The starting design is a helical minibinder of 92 residues. Its target is a bacterial protein containing a HicB-like antitoxin domain, of the kind found in toxin-antitoxin systems.

Target sequence: MKQFNLPIIIEQDKDGYFVSCPQLSGCYSQGESYEEAVENIKDAITLHLQDKIANKEELTDYKPVSISTVNIVLGK

Starting design: SEEEKERAERILKQLKRLMKRLKKIKRRVKSGRDLSDLAELFRRLQTMRESFRELVRMVDDPDVIREMEKEIEEIDEVIDEVKEKMEEIRNQ

Backbone model:
């Protein structure tokens, strides 16, 4: 049994929640609630990891990912 | 096998969720007049298109693949509609 820890990014808009896993190409999902969206992206991640195993690609467990904010001041 | 059955079930659930979302976005595109809102919808459509394409690669059933490719074509049509609306608004 293997365990994987991957980062996700959750966005909320007028239609609900959009979720992505930035370390897996094309790995997106959505939900009407935060909890549903998290469950759905777990399913999507599982599919992407299973696809990599089937294609004998290397699996990614954890990468250093930082999310930060910066202060920008525009004068003119 | 049981794992293959569970995998197929997960794919179908993800596809159904994306198709429901596409219906909502199509309605917002038809009524949209704000460039910021249309730009957001454009980004969502491209994300959905990418997700559909990745799911198609995981599917083994040719009938399901054919249906999914029709949905991708529909997404492309809506993307074109959004682009045209945004260009029309910019040229006012």
């Amino acid at each position: 049994m293997k365990q994987f820890n991957l980062p996700i990014i959750i966005e909320q808009d007028k239609d609900g929640y959009f979720v992505s896993c930035p370390q897996l190409s094309g790995c997106y999902s959505q939900g009407e609630s935060y909890e549903e969206a998290v469950e759905n992206i777990k399913d999507a991640i599982t599919l992407h990891l299973q696809d990599k195993i089937a294609n004998k690609e290397e699996l990614t467990d954890y990468k250093p990912v930082s999310i930060s904010t910066v202060n920008i001041v525009l004068g003119k | 096998s049981e794992e293959e059955k569970e995998r197929a079930e997960r794919i179908l659930k993800q596809l159904k969720r994306l198709m429901k979302r596409l219906k909502k976005i199509k309605r917002r595109v038809k009524s949209g007049r704000d460039l910021s809102d249309l730009a957001e919808l454009f980004r969502r459509l491209q994300t959905m298109r990418e997700s559909f394409r990745e799911l198609v690669r995981m599917v083994d059933d040719p009938d399901v693949i054919r249906e999914m490719e029709k949905e991708i074509e529909e997404i492309d049509e809506v993307i074109d509609e959004v682009k045209e609306k945004m260009e029309e608004i910019r040229n006012q």

The binder lays its first two helices across a target surface of strands, loops and a helix. From the first helix, Arg10 and Ile11 rest on target Leu47, Gln14 and Arg17 hydrogen-bond to target Asn40, and Arg21, Lys24 and Arg28 pair with acidic side chains. From the second, Arg44, Thr47 and Ser51 meet the target's aromatic Phe18 and Tyr28, while Glu54 and Met58 reach its His48.

Every structure and binding outcome here comes from computer prediction, with nothing measured in a laboratory. Each mutant is built on and compared with the baseline, the best design so far. Substitutions always refer to the binder.

Problem: What happens when E50S shortens a glutamate in the second helix?

Solution: Computed binding stays about level. The binder's Glu50 lies against target Gly26 and hydrogen-bonds to its backbone, whereas serine hardly reaches that loop. The bond appears to contribute little, and the baseline stands.

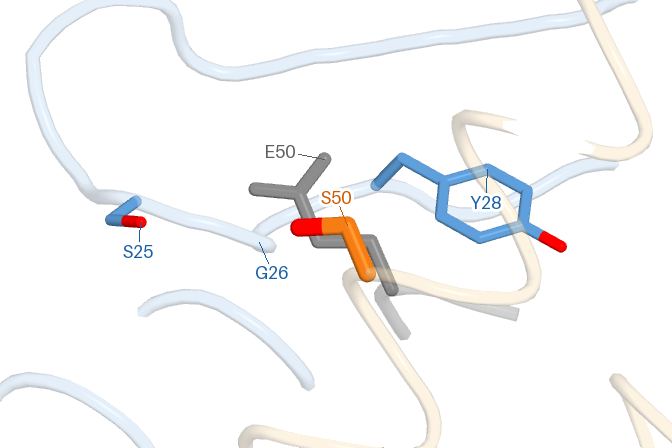
E50S is shown near target Ser25, Gly26 and Tyr28, with the old side chain gray, the new one orange and target residues blue. Throughout, dashed lines are the polar contacts of just the one model drawn; the text counts only contacts that most of the models share.

Problem: How does alanine fare at the same position, in E50A?

Solution: It is predicted to be tolerated, with no gain. Alanine only grazes target Gly26, and its methyl group cannot replace the glutamate's hydrogen bond. A polar side chain seems optional here. The baseline keeps Glu50.

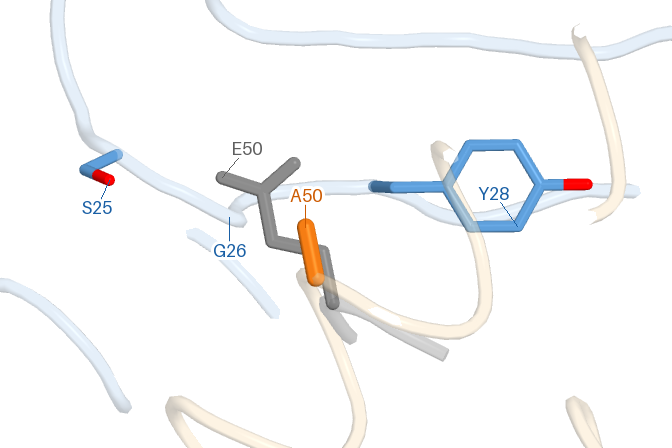
E50A is shown with target Ser25, Gly26 and Tyr28.

Problem: What do R10K, E54S and R57Q do together, across the first two helices?

Solution: The mutant comes out even in the prediction and is not kept. Lys10 still lies on target Leu47 but lacks the arginine's salt bridge to target Asp43 and its contact with Thr46. Ser54 rests on target Gly26, where the glutamate touched His48. Neither residue at binder position 57 engages the target consistently. Small opposing effects could be hidden in the combination.

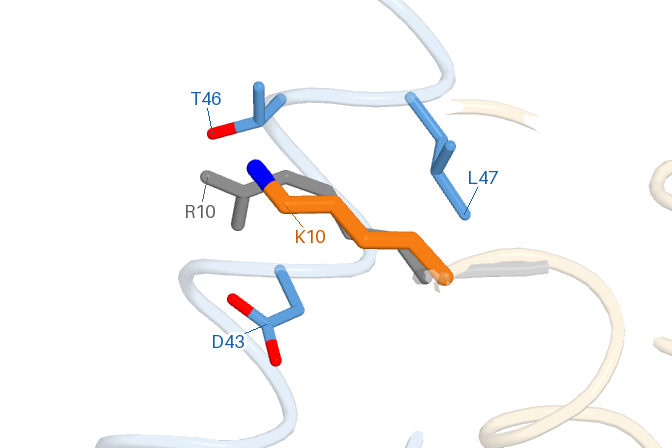
R10K is shown with target Asp43, Thr46 and Leu47.

Problem: What does E54S do alone?

Solution: The modelled interface is about as good as before. The binder's Glu54 leans on target His48, while the shorter serine just brushes Ser25, Gly26 and His48. The glutamate's packing therefore looks dispensable, though the baseline is unchanged.

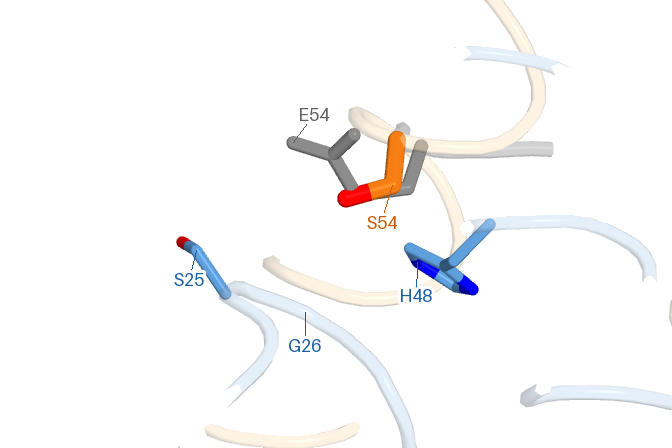
E54S is shown with target Ser25, Gly26 and His48.

Problem: How does the design respond to an aromatic ring in the second helix, introduced by T47Y?

Solution: Predicted affinity scarcely moves. The binder's Thr47 touches target Tyr28, and tyrosine reaches both Tyr28 and Phe18. A ring is a plausible partner for these aromatic strand residues, but the wider contact brings no evident benefit, so threonine stays.

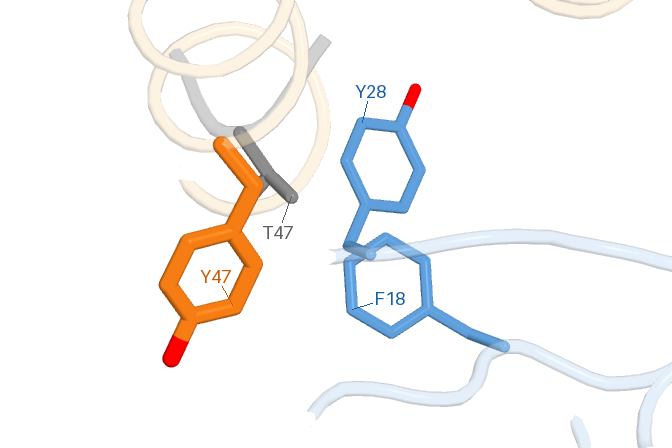
T47Y is shown with target Phe18 and Tyr28.

Problem: What follows from replacing three second-helix glutamates through E40Q, E50T and E54R?

Solution: The combination is predicted to be damaging and is discarded. In the baseline, Glu40 sits near the like-charged target Asp13, Glu50 bonds to the backbone of target Gly26, and Glu54 touches target His48. The mutant cannot be placed reliably on the target, so there are no new contacts to interpret. Its charge shifts considerably toward positive, but neither that shift nor any one substitution can be singled out as the cause.

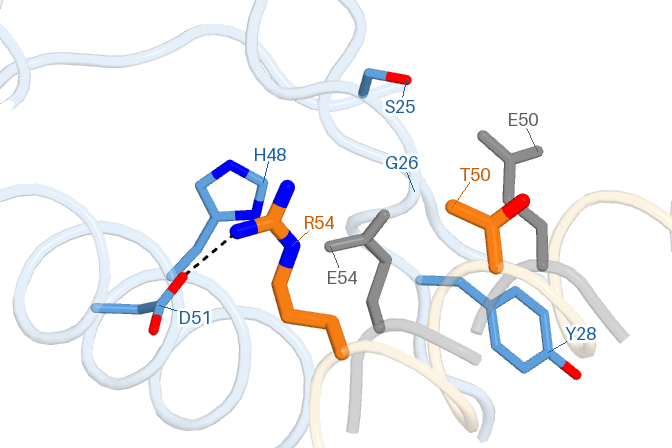
E54R and E50T are shown with target Ser25, Gly26, Tyr28, His48 and Asp51.

Problem: What if E54Q removes the charge at position 54 while preserving the side chain's length?

Solution: Little change in affinity is expected. Glutamine keeps the contact with target His48 and also meets Gly26. Together with the serine result, this suggests that the position does not need a negative charge. The baseline remains the starting design.

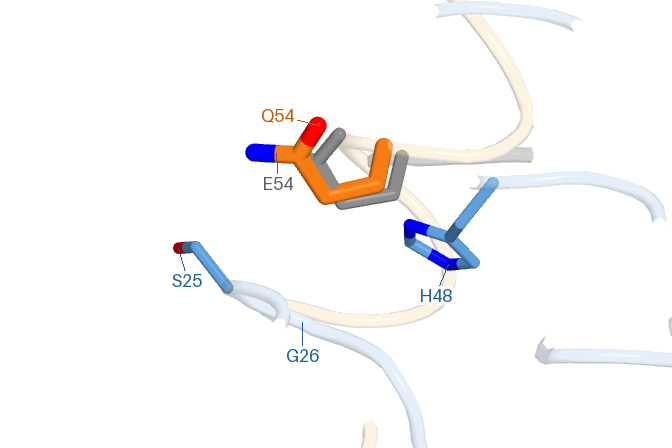
E54Q is shown with target Ser25, Gly26 and His48.

Problem: What is the effect of R17I, a hydrophobic substitution midway along the first helix?

Solution: The modelled interface improves, and this mutant becomes the baseline. Arg17 hydrogen-bonds to target Asn40 and makes a backbone hydrogen bond with target Gln30. Isoleucine gives up those bonds and packs against both residues, while the binder's Lys13 gains a salt bridge to target Asp43. Polar side chains have carbon stems too, and a compact nonpolar group may cover them at less cost than holding a flexible, charged arginine in place.

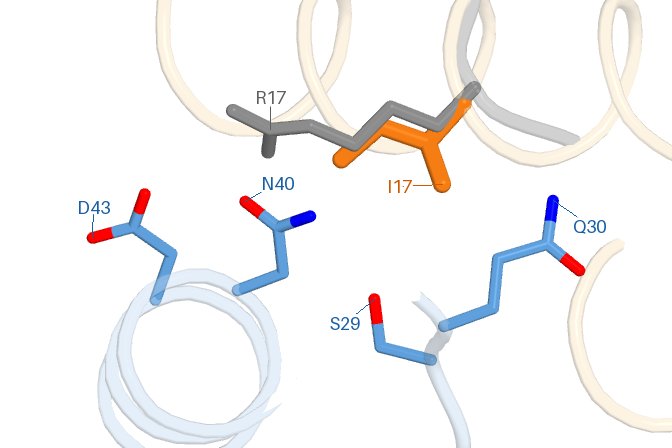
R17I is shown with target Ser29, Gln30, Asn40 and Asp43.

Problem: What does isoleucine do in the second helix, as E50I?

Solution: The prediction shows no real difference. In the current baseline, Glu50 lies against target Gly26 and Tyr28 and hydrogen-bonds to the latter. Isoleucine makes only glancing contact with Gly26, so it seems to find little surface to bury. Glu50 is retained.

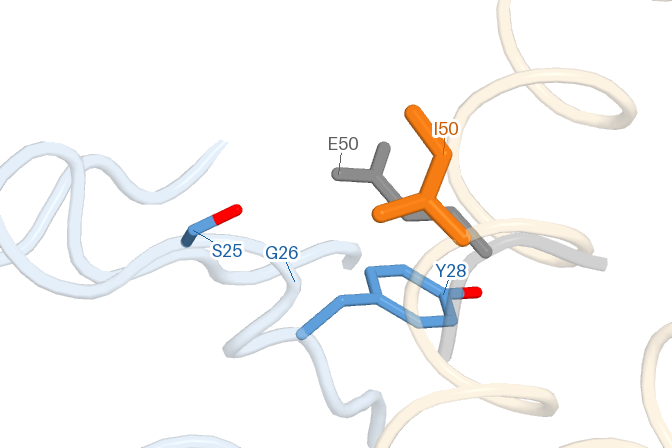
E50I is shown with target Ser25, Gly26 and Tyr28.

Problem: How does the charge reversal R44E play out in the second helix?

Solution: Computed binding holds roughly steady, so Arg44 stays. The arginine forms salt bridges with target Glu11 and Asp13 and rests on Phe18. Glutamate faces the like charge of Asp13, but keeps Phe18 and both packs against and hydrogen-bonds to target Tyr28.

Other contacts shift as well. Binder Gln14, Leu18 and Lys24 gain contacts with target Leu47, Tyr28 and the Asp15 backbone, respectively. Binder Asp37 loses its salt bridge to target Lys14, binder Thr47 leaves target Phe18, and binder Glu40 moves away from target Asp13. These gains and losses may cancel.

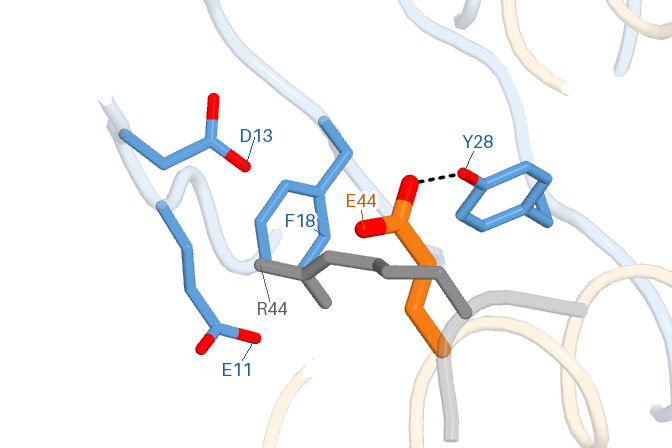
R44E is shown with target Glu11, Asp13, Phe18 and Tyr28.

Problem: What happens when K20G removes a side chain from the first helix?

Solution: The substitution is predicted to be neutral and is not adopted. The salt bridge from Lys20 to target Glu32 disappears, as does the one from binder Arg7 to target Asp51, and glycine makes no lasting contact. Such ion pairs may be worth little when water competes for both partners.

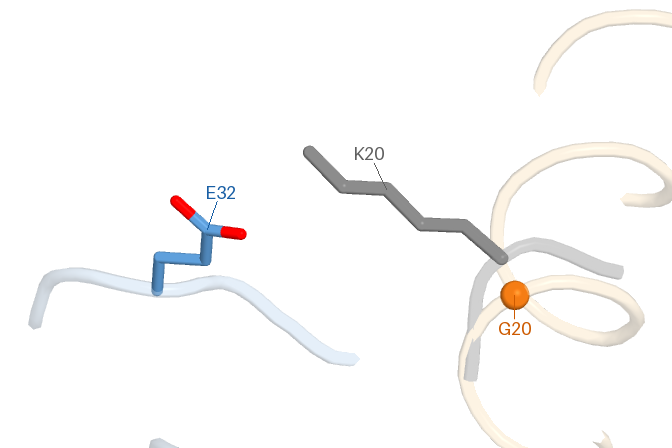
K20G is shown with target Glu32.

Problem: What does the neighboring first-helix substitution R21Y do?

Solution: It is expected to enhance affinity and is carried forward. Arg21 forms a salt bridge with target Asp13 and both touches and hydrogen-bonds to target Gln30. Tyrosine keeps a polar link to Asp13, now a hydrogen bond, and packs against target Asp15, Phe18 and Gln30. Its ring and hydroxyl probably suit this mixed site, where an acidic loop adjoins an aromatic strand residue.

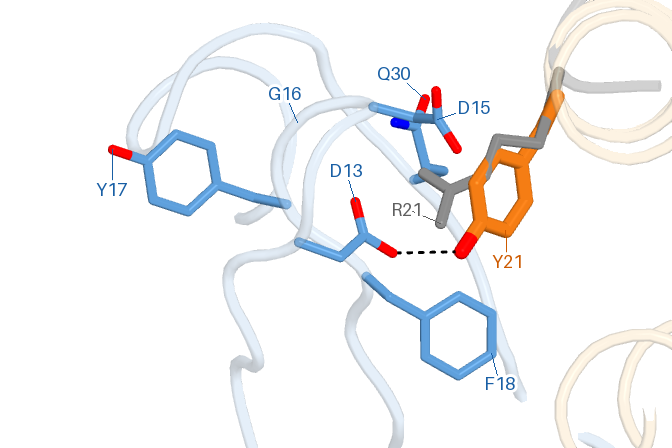
R21Y is shown with target Asp13, Asp15, Gly16, Tyr17, Phe18 and Gln30.

Problem: What comes of E87A, in the third helix?

Solution: Computed binding is essentially unchanged. Neither glutamate nor alanine maintains contact with the target, which fits a position away from the interface. The baseline keeps Glu87.

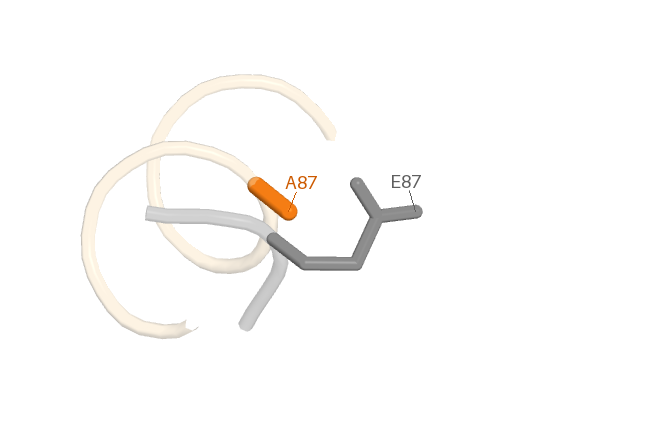
E87A is shown, with no target residue near enough to draw.

Problem: How does a mutant fare with S31I in the first helix plus S51A and L55Y in the second?

Solution: It comes out ahead in the prediction, and all three substitutions enter the baseline. Leu55 only skims target Leu47, whereas Tyr55 packs against it and hydrogen-bonds to the backbone of target Tyr28. Ala51 settles on Tyr28, where serine just brushed that residue and Gly26. Position 31 has no persistent target contact before or after. Meanwhile, binder Arg10 leaves target Thr46 and binder Met58 leaves target Leu47. Closer packing around Tyr28 could explain the gain, but the credit belongs to the group.

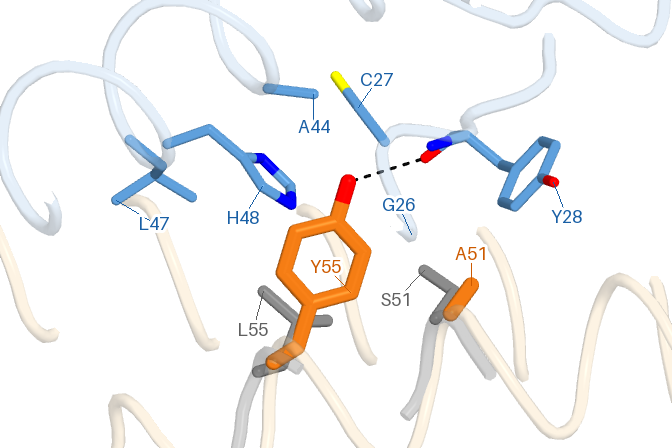
L55Y and S51A are shown with target Gly26, Cys27, Tyr28, Ala44, Leu47 and His48.

Problem: What results from exchanging one positive side chain for another in the first helix, with R28K?

Solution: Computed binding goes down, so Arg28 stays. Both residues form a salt bridge with target Asp15, but only arginine also lies against target Lys14, despite their like charges. In the mutant, binder Tyr55 also loses its contact with target Leu47, and binder Glu40 approaches the like-charged target Glu11. Arginine's broad, flat end may seat this loop in a way that charge alone cannot.

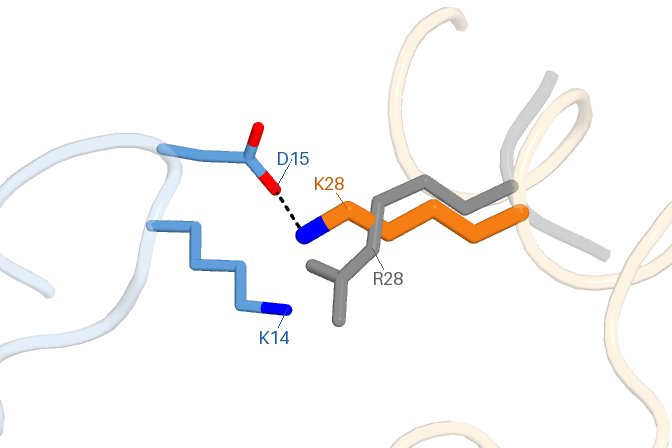
R28K is shown with target Lys14 and Asp15.

Problem: What happens when T47A trims the second-helix threonine to alanine?

Solution: The substitution is predicted to be advantageous and joins the baseline. Alanine touches target Phe18 and Tyr28, as threonine does in this background, and binder Met48 now reaches Phe18. However, binder Ala51 loses its packing on target Tyr28, and binder Tyr55 loses its backbone hydrogen bond and its contact with target Leu47. The helix may sit more comfortably on the aromatic patch with alanine, but the contacts do not fully explain the gain. Tyrosine was tolerated here in the starting design, so simple lack of room is an unlikely explanation.

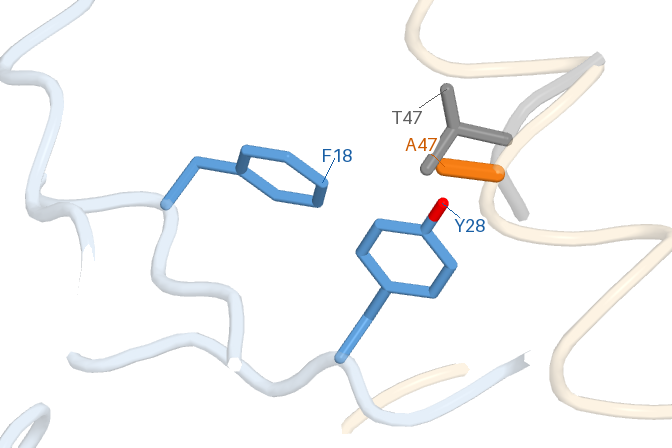
T47A is shown with target Phe18 and Tyr28.

Problem: What does adding a charge to the second helix through L41K do?

Solution: The mutant ties with the baseline in the prediction and is not kept. Neither Leu41 nor its lysine replacement is in sustained contact with the target, so the new charge has no apparent partner there.

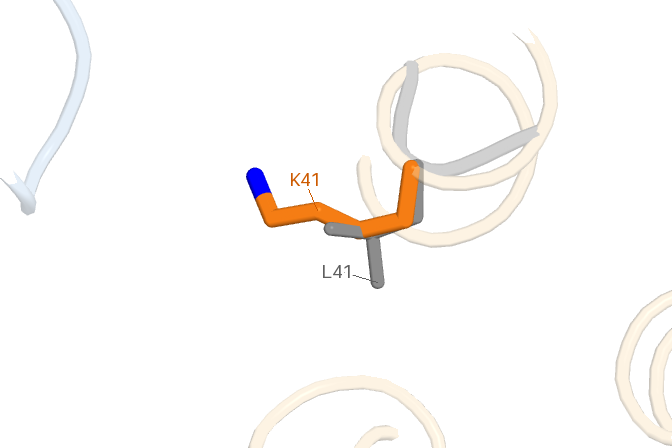
L41K is shown, with no target residue close enough to draw.

The best design overall carries R17I, R21Y, S31I, T47A, S51A and L55Y. It comes out far ahead of the starting design in the prediction, and its interface is modelled with confidence.

Final design: SEEEKERAERILKQLKILMKYLKKIKRRVKIGRDLSDLAELFRRLQAMREAFREYVRMVDDPDVIREMEKEIEEIDEVIDEVKEKMEEIRNQ

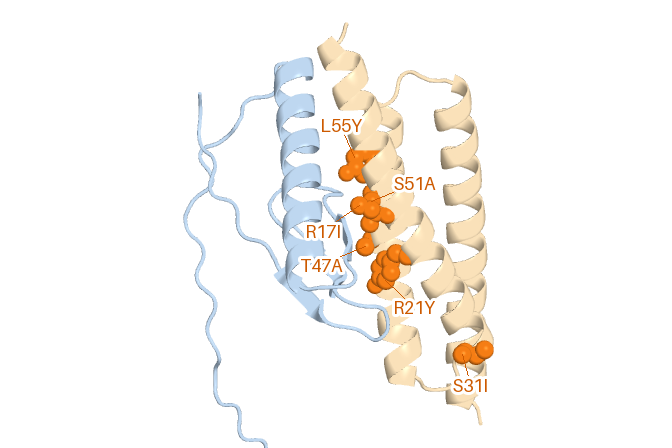
The final complex is shown with the target pale blue, the binder pale orange and side chains that differ from the start as orange spheres.

Against this target, the predictions favor close packing along the binder's first two helices. The first helix does best with a compact hydrophobic residue at 17 against target Gln30 and Asn40, tyrosine at 21 spanning target Asp13 and Phe18, and arginine at 28 on target Lys14 and Asp15. Binder Ile11 and Gln14 also hold the target's helix, though neither was varied. On the second helix, alanine is favored at 47, facing target Phe18 and Tyr28, with binder Met48 alongside. Ile31, Ala51 and Tyr55 are supported only as a set, and none contacts the target steadily in the final model.

Positive side chains line the target's acidic residues, but the salt bridges from binder positions 10, 20 and 44 appear replaceable. Positions 50 and 54 accept several single substitutions without gain, and the changes tried at 41 and 87 make little difference. The predictions advise against lysine at 28, against combining E40Q, E50T and E54R, and against judging a side chain by its salt bridges and hydrogen bonds alone.